The target is a nuclear transport factor 2 family protein from Alphaproteobacteria.

Target sequence: MVLERWHNFVKTKDASILDSLISEDAVFYSPVVHTPQRGDKITKTYLKAAAEVLFGNSFKYINEIHKDNHAICEFECKLDNIYINGIDIISWDNNKIITFKVMVRPLKGMLLLKDKMASILVNK

Starting minibinder sequence: SEERLMQLNLYMMMQLDDLEARFGAEFDDEDTRVHREVKEAAQAVAAAPNLDGMPEELLGVVRRGRARANHPEFQELLDDFIGRLERFIQ

Modelled complex:
């Protein structure tokens, strides 16, 4: 099941899970970058970076709504003691994720997330 | 590696959006055109099925944009991109 495999990636951060889970035609909608990111390579790159930034000890899904091939998964976490609350809107086809959209609040948390993501993407 | 290129590409996209949000009202027409062109080139890399030659093509677009950009903060960002792309290619 797509959602079970996604939760397994969140728990383990095992990048190999994404190789079988993300469609070649996946589209990622970032909370930061306005333009949709098209393709499996860029989608997996973002999700790996997000996993490094977000999926620490404080990260948890607190609500989940699932119907057909769509899910809305609300999460909470803290980065440097700054609260972040967001939602992952996920759709799939043929057991692969085809869209992944992230929305985040509050502004202070969003700005910190942006800075952490930028740093991860260019470090070493 | 493909992963390093995608990381750099996402970084560039994030920085371009941040620059426009902070300084876009100060852009002249040429800055606006250069910003669009560099962003479009980065998007093409992200979507490409084959990345052969694309880092060099992206660097070319950024270098040509740097020569045309007038806003000092945009020039500084484009210089940063040039440096990172050059190191990636070498």
């Amino acid at each position: 099941m797509v959602l079970e495999r996604w939760h397994n990636f969140v728990k383990t951060k095992d990048a190999s899970i994404l190789d079988s889970l993300i469609s070649e035609d996946a589209v990622f909608y970032s909370p930061v970058v306005h333009t949709p990111q098209r393709g499996d390579k860029i989608t997996k790159t973002y999700l790996k970076a997000a996993a490094e930034v977000l999926f620490g000890n404080s990260f948890k899904y607190i609500n989940e709504i699932h119907k057909d091939n769509h899910a809305i998964c609300e999460f909470e976490c803290k980065l440097d003691n700054i609260y972040i609350n967001g939602i992952d809107i996920i759709s799939w086809d043929n057991n692969k994720i085809i869209t992944f959209k992230v929305m985040v609040r509050p502004l202070k948390g969003m700005l910190l997330l942006k800075d952490k993501m930028a740093s991860i993407l260019v470090n070493k | 590696s493909e992963e390093r290129l995608m990381q750099l590409n996402l970084y560039m996209m994030m920085q371009l959006d941040d620059l426009e949000a902070r300084f876009g009202a100060e852009f002249d027409d040429e800055d606006t055109r250069v910003h669009r062109e560099v962003k479009e080139a980065a998007q093409a890399v992200a979507a490409a099925p084959n990345l052969d030659g694309m880092p060099e093509e992206l660097l070319g677009v950024v270098r040509r944009g740097r020569a045309r950009a007038n806003h000092p903060e945009f020039q500084e960002l484009l210089d940063d991109f040039i440096g990172r792309l050059e190191r990636f290619i070498q």

All structures and affinity changes described here were predicted by a computational model, not measured.

### Variant 1: Glu3

Mutating the binder's glutamate 3 to lysine was expected to reduce affinity, so the starting design remained the parent. Glu3, on helix 1, formed a salt bridge with target Lys48 and a hydrogen bond with Thr45. Lysine made no lasting contact, and its positive charge was probably repelled by Lys48.

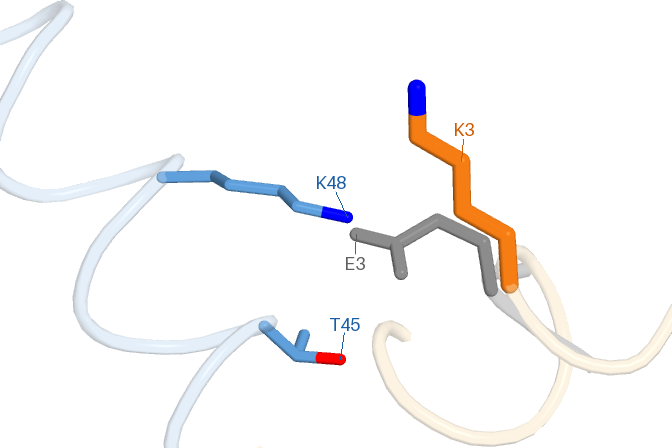
Glutamate 3 (gray, old) to lysine (orange, new), with target Thr45 and Lys48 in blue. Each close-up shows one of several predicted models, with close polar atoms joined by dashes; the description keeps to bonds found in a majority of the models.

### Variant 2: Tyr11 and Ala47

Tyrosine 11 to valine, together with alanine 47 to aspartate, was expected to reduce affinity sharply, and the pair was dropped. In the parent, Tyr11 on helix 1 lay against target Ala118 and Val122, while Ala47 on helix 2 only grazed target Arg38. The variant could not be placed reliably on the target, leaving no contacts to show which mutation was responsible.

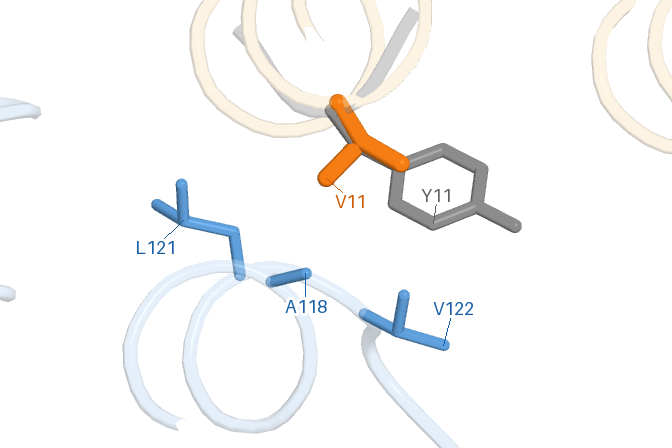
Tyrosine 11 to valine, beside target Ala118, Leu121 and Val122.

### Variant 3: Met14

Changing methionine 14 to isoleucine was expected to enhance affinity, and this variant became the parent. From helix 1, Met14 had reached target Val32, Val33, Lys114, Met117 and Ala118. Isoleucine kept only Val33, Lys114 and Ala118, while binder Asp18 settled against Lys114. The stiffer, branched side chain may have suited this largely nonpolar patch because it had less flexibility to lose on binding.

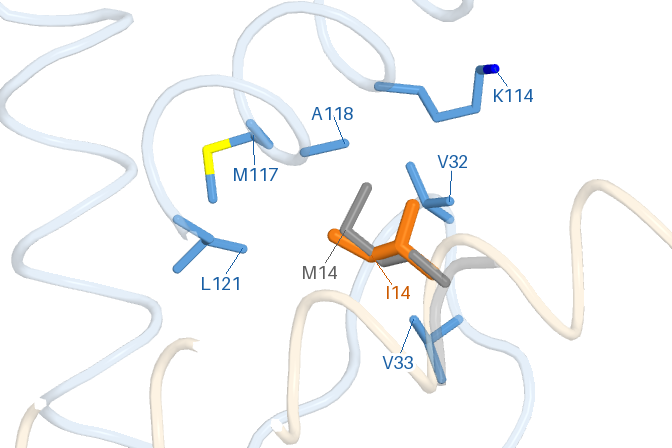
Methionine 14 to isoleucine, among target Val32, Val33, Lys114, Met117 and Ala118.

### Variant 4: Glu2

Predicted affinity hardly moved on mutating glutamate 2 to asparagine, and the parent stayed. Glu2, at the start of helix 1, rested against target Lys41, whereas asparagine held no consistent contact. Neither that contact nor the negative charge seemed to contribute much.

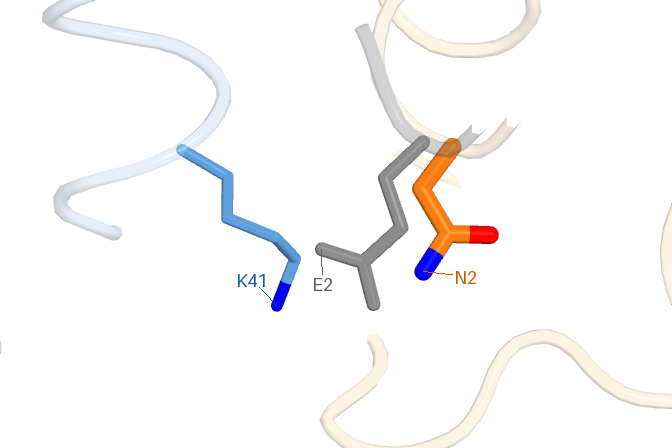
Glutamate 2 to asparagine, near target Lys41.

### Variant 5: Met12

Methionine 12 to alanine was expected to leave affinity about the same and was not kept. Although on helix 1, neither side chain engaged the target steadily, which probably explained the tolerance. Binder Glu2 lost its contact with target Lys41, again at no apparent cost.

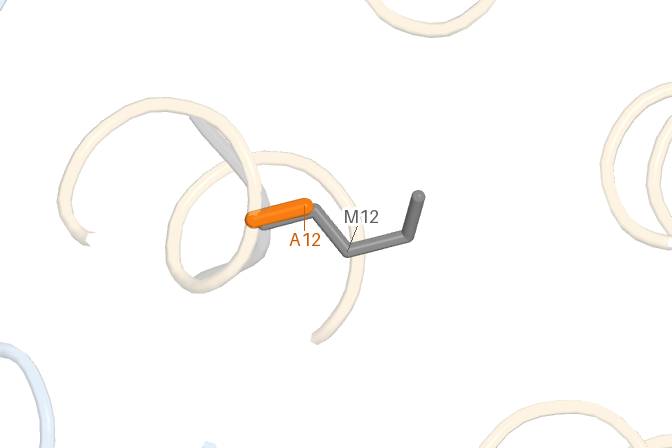
Methionine 12 to alanine, with no target residue close enough to show.

### Variant 6: Tyr11

Mutating tyrosine 11 to leucine made little difference to expected affinity, so tyrosine stayed. Leucine preserved the contacts with target Ala118 and Val122 and added Leu121, while binder Ile14 lost touch with target Lys114. A sizeable aliphatic side chain could apparently cover this hydrophobic helix face as well as an aromatic ring.

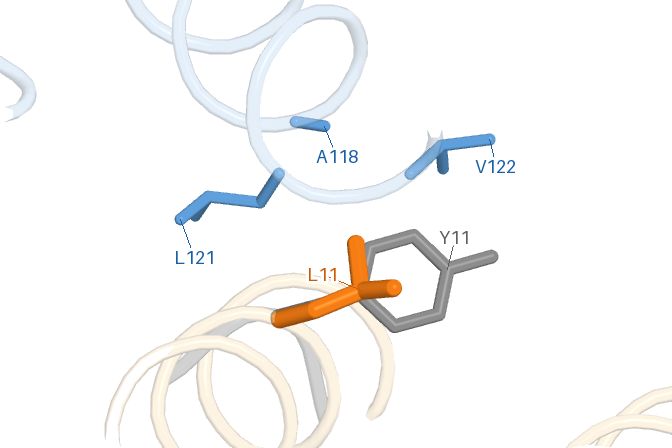
Tyrosine 11 to leucine, with target Ala118, Leu121 and Val122.

### Variant 7: Ala46

Alanine 46 to methionine was predicted to be neutral for affinity and was set aside. Both residues touched target Ile42 from helix 2. The longer side chain found no new partner, and binder Met6 lost its contact with target Lys41, so the added bulk appeared to bring no net benefit.

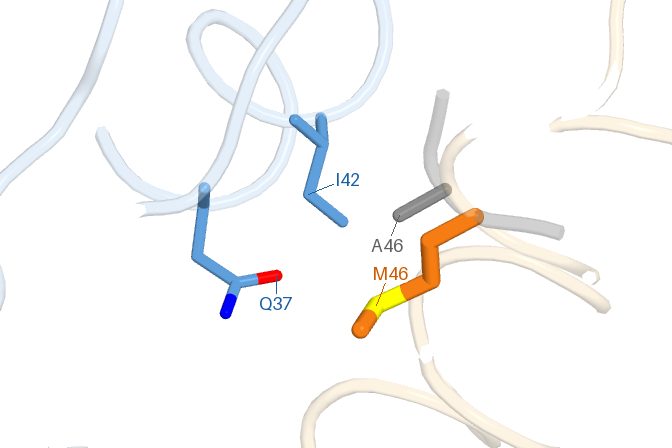
Alanine 46 to methionine, next to target Gln37 and Ile42.

### Variant 8: Asp18

Changing aspartate 18 to serine left expected affinity roughly level, and the parent was retained. Asp18, on helix 1, both touched target Lys114 and formed a salt bridge with it. Serine kept the contact without the charge pairing. The bridge may have been worth little, as is common where water competes for the charges.

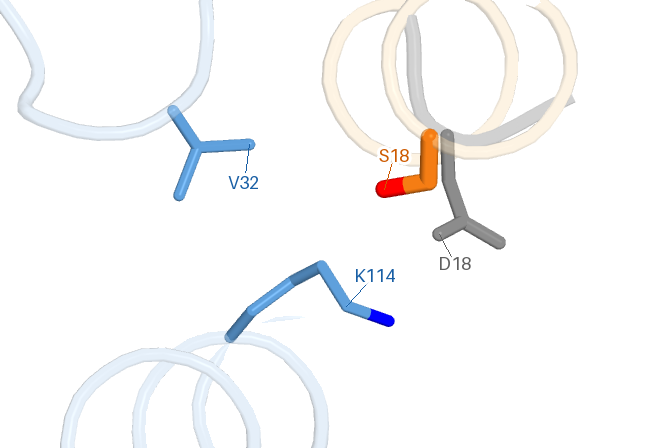
Aspartate 18 to serine, near target Val32 and Lys114.

### Variant 9: Tyr11

Tyrosine 11 to asparagine was expected to reduce affinity and was discarded. Asparagine hydrogen-bonded to the backbone of target Ala118 and touched Leu121, but gave up tyrosine's packing against Ala118 and Val122. Binder Gln7 also lost contact with target Thr45. Since leucine had been tolerated here, nonpolar coverage probably mattered more than an added hydrogen bond.

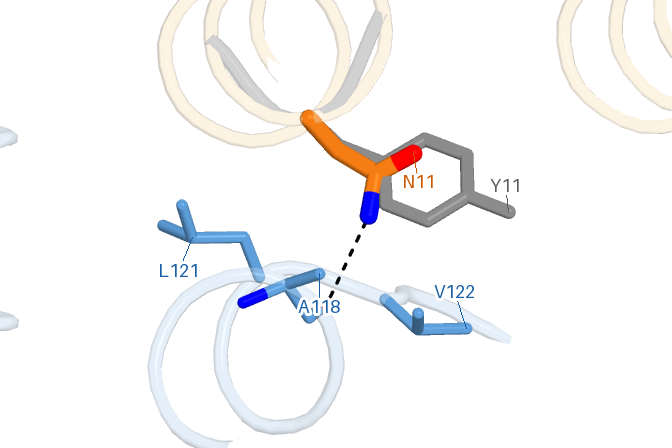
Tyrosine 11 to asparagine, alongside target Ala118, Leu121 and Val122.

### Variant 10: Ala47 and Arg84

Together, alanine 47 to glutamate and arginine 84 to histidine were expected to enhance affinity, and both joined Ile14 in the parent. His84, on helix 4, met target Val122 as arginine had, and Glu47, like alanine, only brushed target Arg38. Binder Arg4 gained packing against target Lys124. Making the binder more negative may have suited a site rich in basic residues, but the contacts offered little explanation, and neither mutation was tested alone.

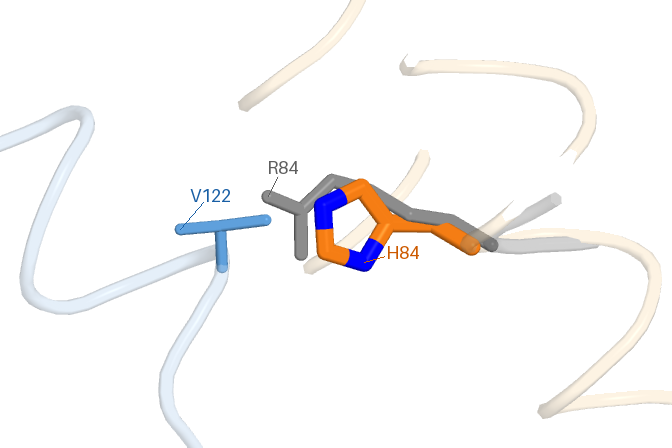
Arginine 84 to histidine, beside target Val122.

### Variant 11: Arg4 and Met6

Combining arginine 4 to tryptophan with methionine 6 to isoleucine was expected to reduce affinity, so neither helix 1 mutation was kept. Arg4 had hydrogen-bonded to the target backbone at Leu121, Val122 and Lys124, whereas tryptophan merely leaned on Lys124. Ile6 retained methionine's contacts with target Lys41, Ile42 and Thr45. Elsewhere, binder Leu10 gained target Ile42, and binder Gln7 lost Lys124. The missing hydrogen bonds were a plausible cause, though isoleucine could have contributed.

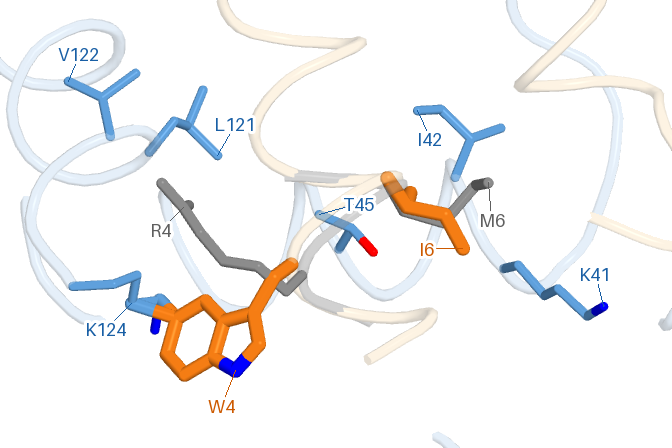
Arginine 4 to tryptophan and methionine 6 to isoleucine, with target Lys41, Ile42, Thr45, Leu121, Val122 and Lys124.

### Variant 12: Leu10

Shortening leucine 10 to alanine was expected to enhance affinity, and the mutation was carried forward. Alanine, in the middle of helix 1's binding face, touched target Tyr46 and Leu121 just as leucine had, so the contacts alone did not explain the gain. One possibility is that leucine was crowded and a methyl group let the helix sit more comfortably.

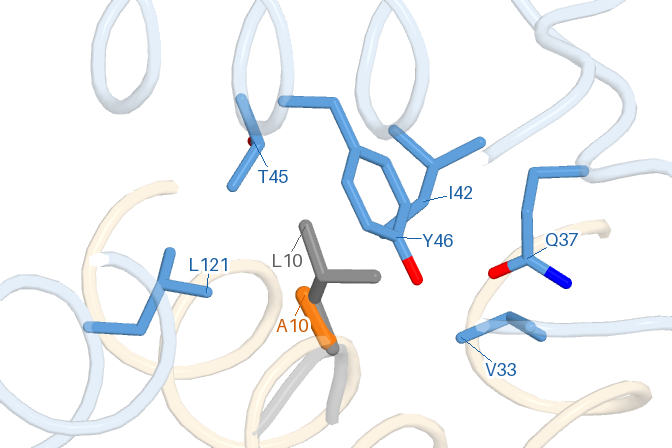
Leucine 10 to alanine, among target residues including Ile42, Tyr46 and Leu121.

### Variant 13: Arg4 and Met6

Expected affinity fell with arginine 4 to glutamate plus methionine 6 to threonine, and the parent stood. Glu4 formed a salt bridge with target Lys124 in place of arginine's backbone hydrogen bonds. Thr6 kept target Ile42 and Thr45 but lost Lys41. Binder Gln7 and Glu47 also lost target Lys124 and Arg38, respectively, while binder Ile14 gained target Tyr46. The new interactions apparently failed to cover the losses, although the cost could not be assigned to either mutation.

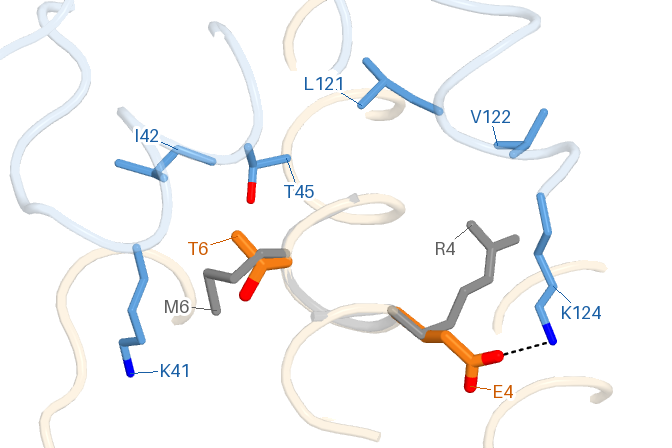
Arginine 4 to glutamate and methionine 6 to threonine, with target Lys41, Ile42, Thr45, Leu121, Val122 and Lys124.

### Variant 14: Met6 and Ala46

Methionine 6 to valine, paired with alanine 46 to aspartate, was expected to reduce affinity and was not adopted. Both positions kept their partners, but binder Gln43 lost a hydrogen bond to target Gln37, and binder Glu47 lost contact with target Arg38. A carboxylate against the target's hydrophobic Ile42 may have been costly, or valine may have filled methionine's space poorly.

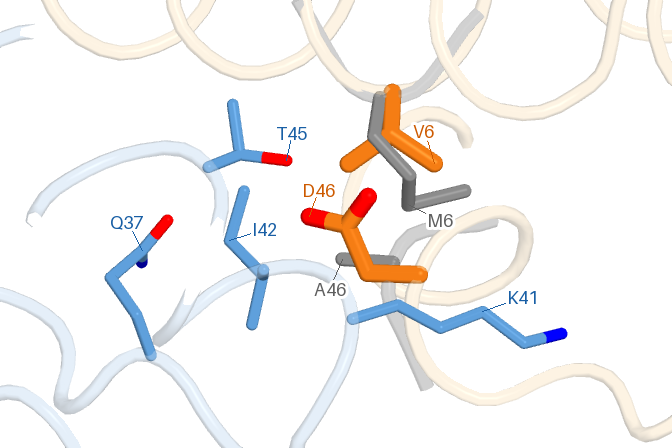
Methionine 6 to valine and alanine 46 to aspartate, near target Gln37, Lys41, Ile42 and Thr45.

### Variant 15: Gln43

No real change in affinity was expected from glutamine 43 to methionine, so glutamine remained. From helix 2, Gln43 touched target Thr35 and hydrogen-bonded to Gln37 and the backbone of Pro36. Methionine kept only Thr35, while binder Asp17 gained contact with target Val33. Those hydrogen bonds to the loop either added little or were offset by nonpolar packing.

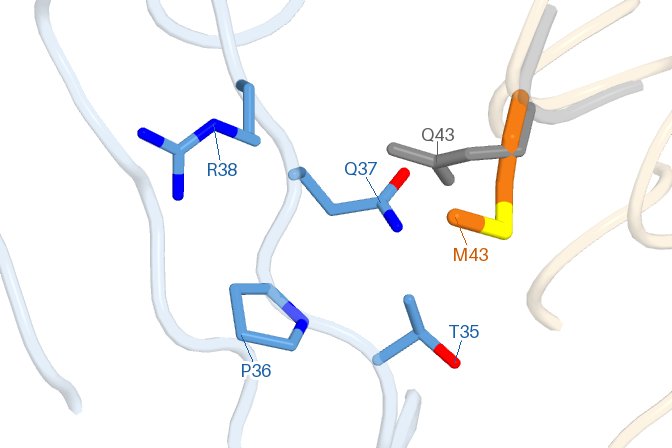
Glutamine 43 to methionine, along target Thr35, Pro36, Gln37 and Arg38.

### Variant 16: Gln7

Mutating glutamine 7 to arginine gave about the same predicted affinity and did not displace the parent. On helix 1, arginine kept glutamine's contacts with target Thr45, Leu121 and Lys124, formed a salt bridge with Glu52, and both touched Ile120 and hydrogen-bonded to its backbone. However, binder Arg4 lost its hydrogen bonds to the target backbone, so the gains and losses may have cancelled.

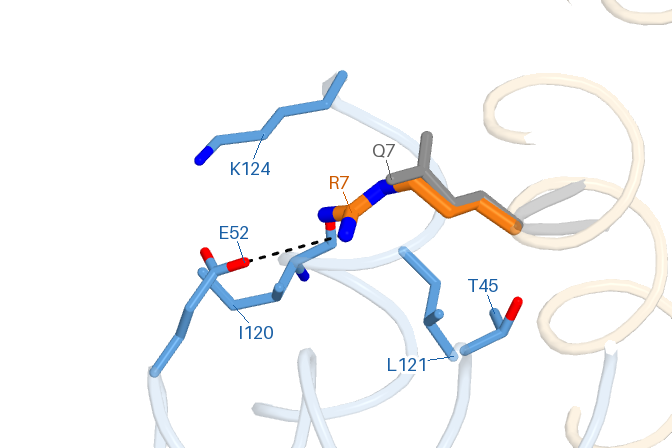
Glutamine 7 to arginine, with target Thr45, Glu52, Ile120, Leu121 and Lys124.

### Variant 17: Ala46

Alanine 46 to valine was expected neither to enhance nor to reduce affinity, and alanine stayed. Valine still touched target Ile42. Binder Glu2 gained a salt bridge with target Lys41, while binder Glu47 lost target Arg38. As with methionine, a larger nonpolar residue seemed to offer nothing beyond alanine.

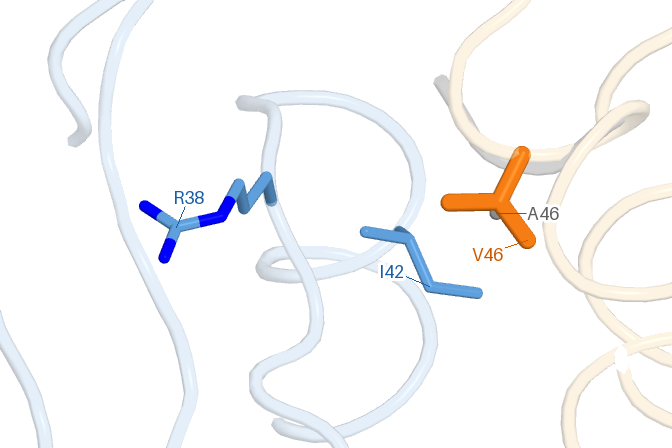
Alanine 46 to valine, beside target Arg38 and Ile42.

### Variant 18: Tyr11 and Ile14

A large reduction in affinity was expected from tyrosine 11 to phenylalanine with isoleucine 14 to glutamate, and both were rejected. Phe11 kept target Ala118 and Val122 and added Leu121, as the tolerated leucine had. Glu14 kept target Val33 but lost Lys114. Nearby, binder Met13 shifted from target Val33 to Thr35, binder Asp17 picked up both, and binder Asp18 and Gln43 lost packing against Lys114 and Thr35, respectively. Burying a charge at position 14 was the likelier cause, though it was not tested separately.

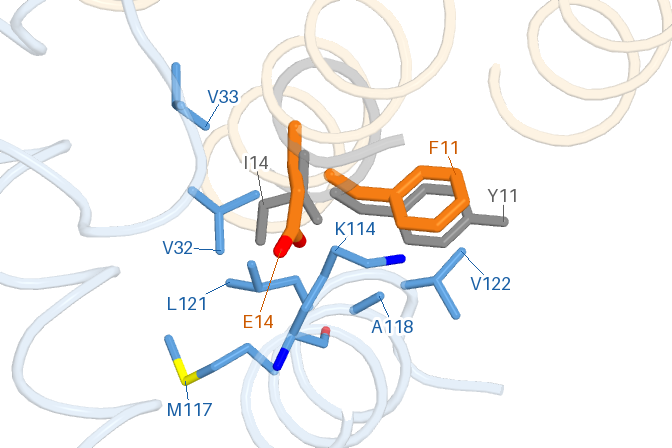
Tyrosine 11 to phenylalanine and isoleucine 14 to glutamate, among target residues including Val33, Lys114, Ala118, Leu121 and Val122.

### Variant 19: Thr32

Threonine 32 to arginine left predicted affinity essentially unchanged and was not retained. Neither residue at this helix 2 position made a persistent contact with the target, which probably explained why the extra size and charge were tolerated.

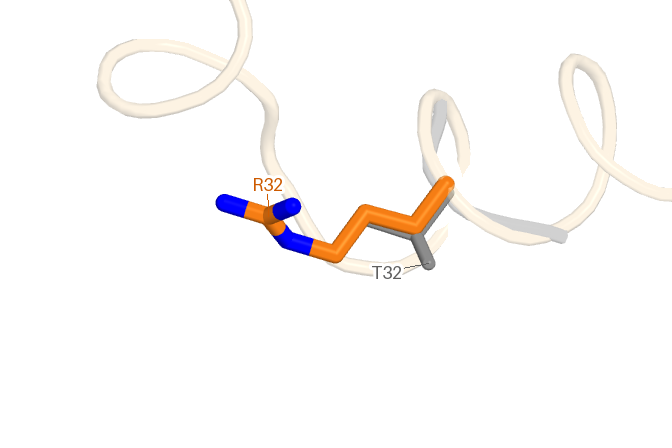
Threonine 32 to arginine, with no target residue near enough to draw.

### The final design and what the target favors

The best design was variant 12, carrying methionine 14 to isoleucine, alanine 47 to glutamate, arginine 84 to histidine and leucine 10 to alanine. Its interface was modelled with confidence, and its expected affinity was far higher than that of the starting design.

Final sequence: SEERLMQLNAYMMIQLDDLEARFGAEFDDEDTRVHREVKEAAQAVAEAPNLDGMPEELLGVVRRGRARANHPEFQELLDDFIGHLERFIQ

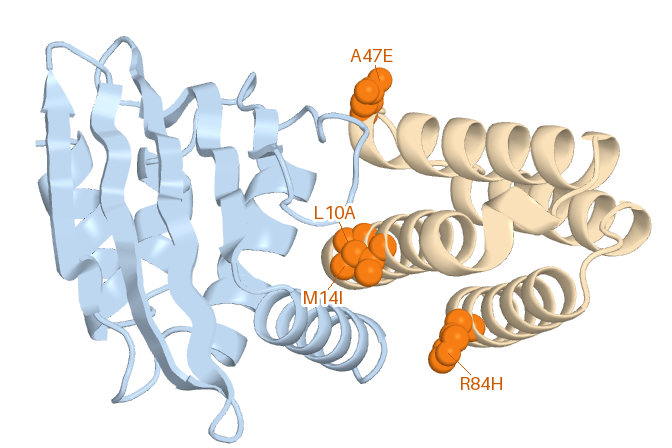
The final complex, with the target in pale blue, the binder in pale orange and the side chains that differ from the start as orange spheres.

The predictions favored an interface carried by binder helix 1, with a nonpolar center of carefully sized side chains. That meant a small Ala10 against target Tyr46 and Leu121, a branched Ile14 against target Val33 and Lys114, and tyrosine or leucine at position 11 over target Ala118 and Val122. Near the start of the helix, they favored an acidic Glu3 opposite target Lys48, Arg4 donating hydrogen bonds to the target backbone, and Met6 across target Lys41, Ile42 and Thr45, although Arg4 and Met6 were only ever changed in double mutants.

Outside that helix, binder Glu47 and His84 were favored as a pair, and position 46 accepted alanine, valine or methionine. Binder positions 2, 7, 12, 18, 32 and 43 each tolerated the substitution tried. The predictions argued against a positive charge at position 3 and a small polar residue at 11 and, less directly, against acidic residues at 14 or 46, where the binder faced hydrophobic target surface.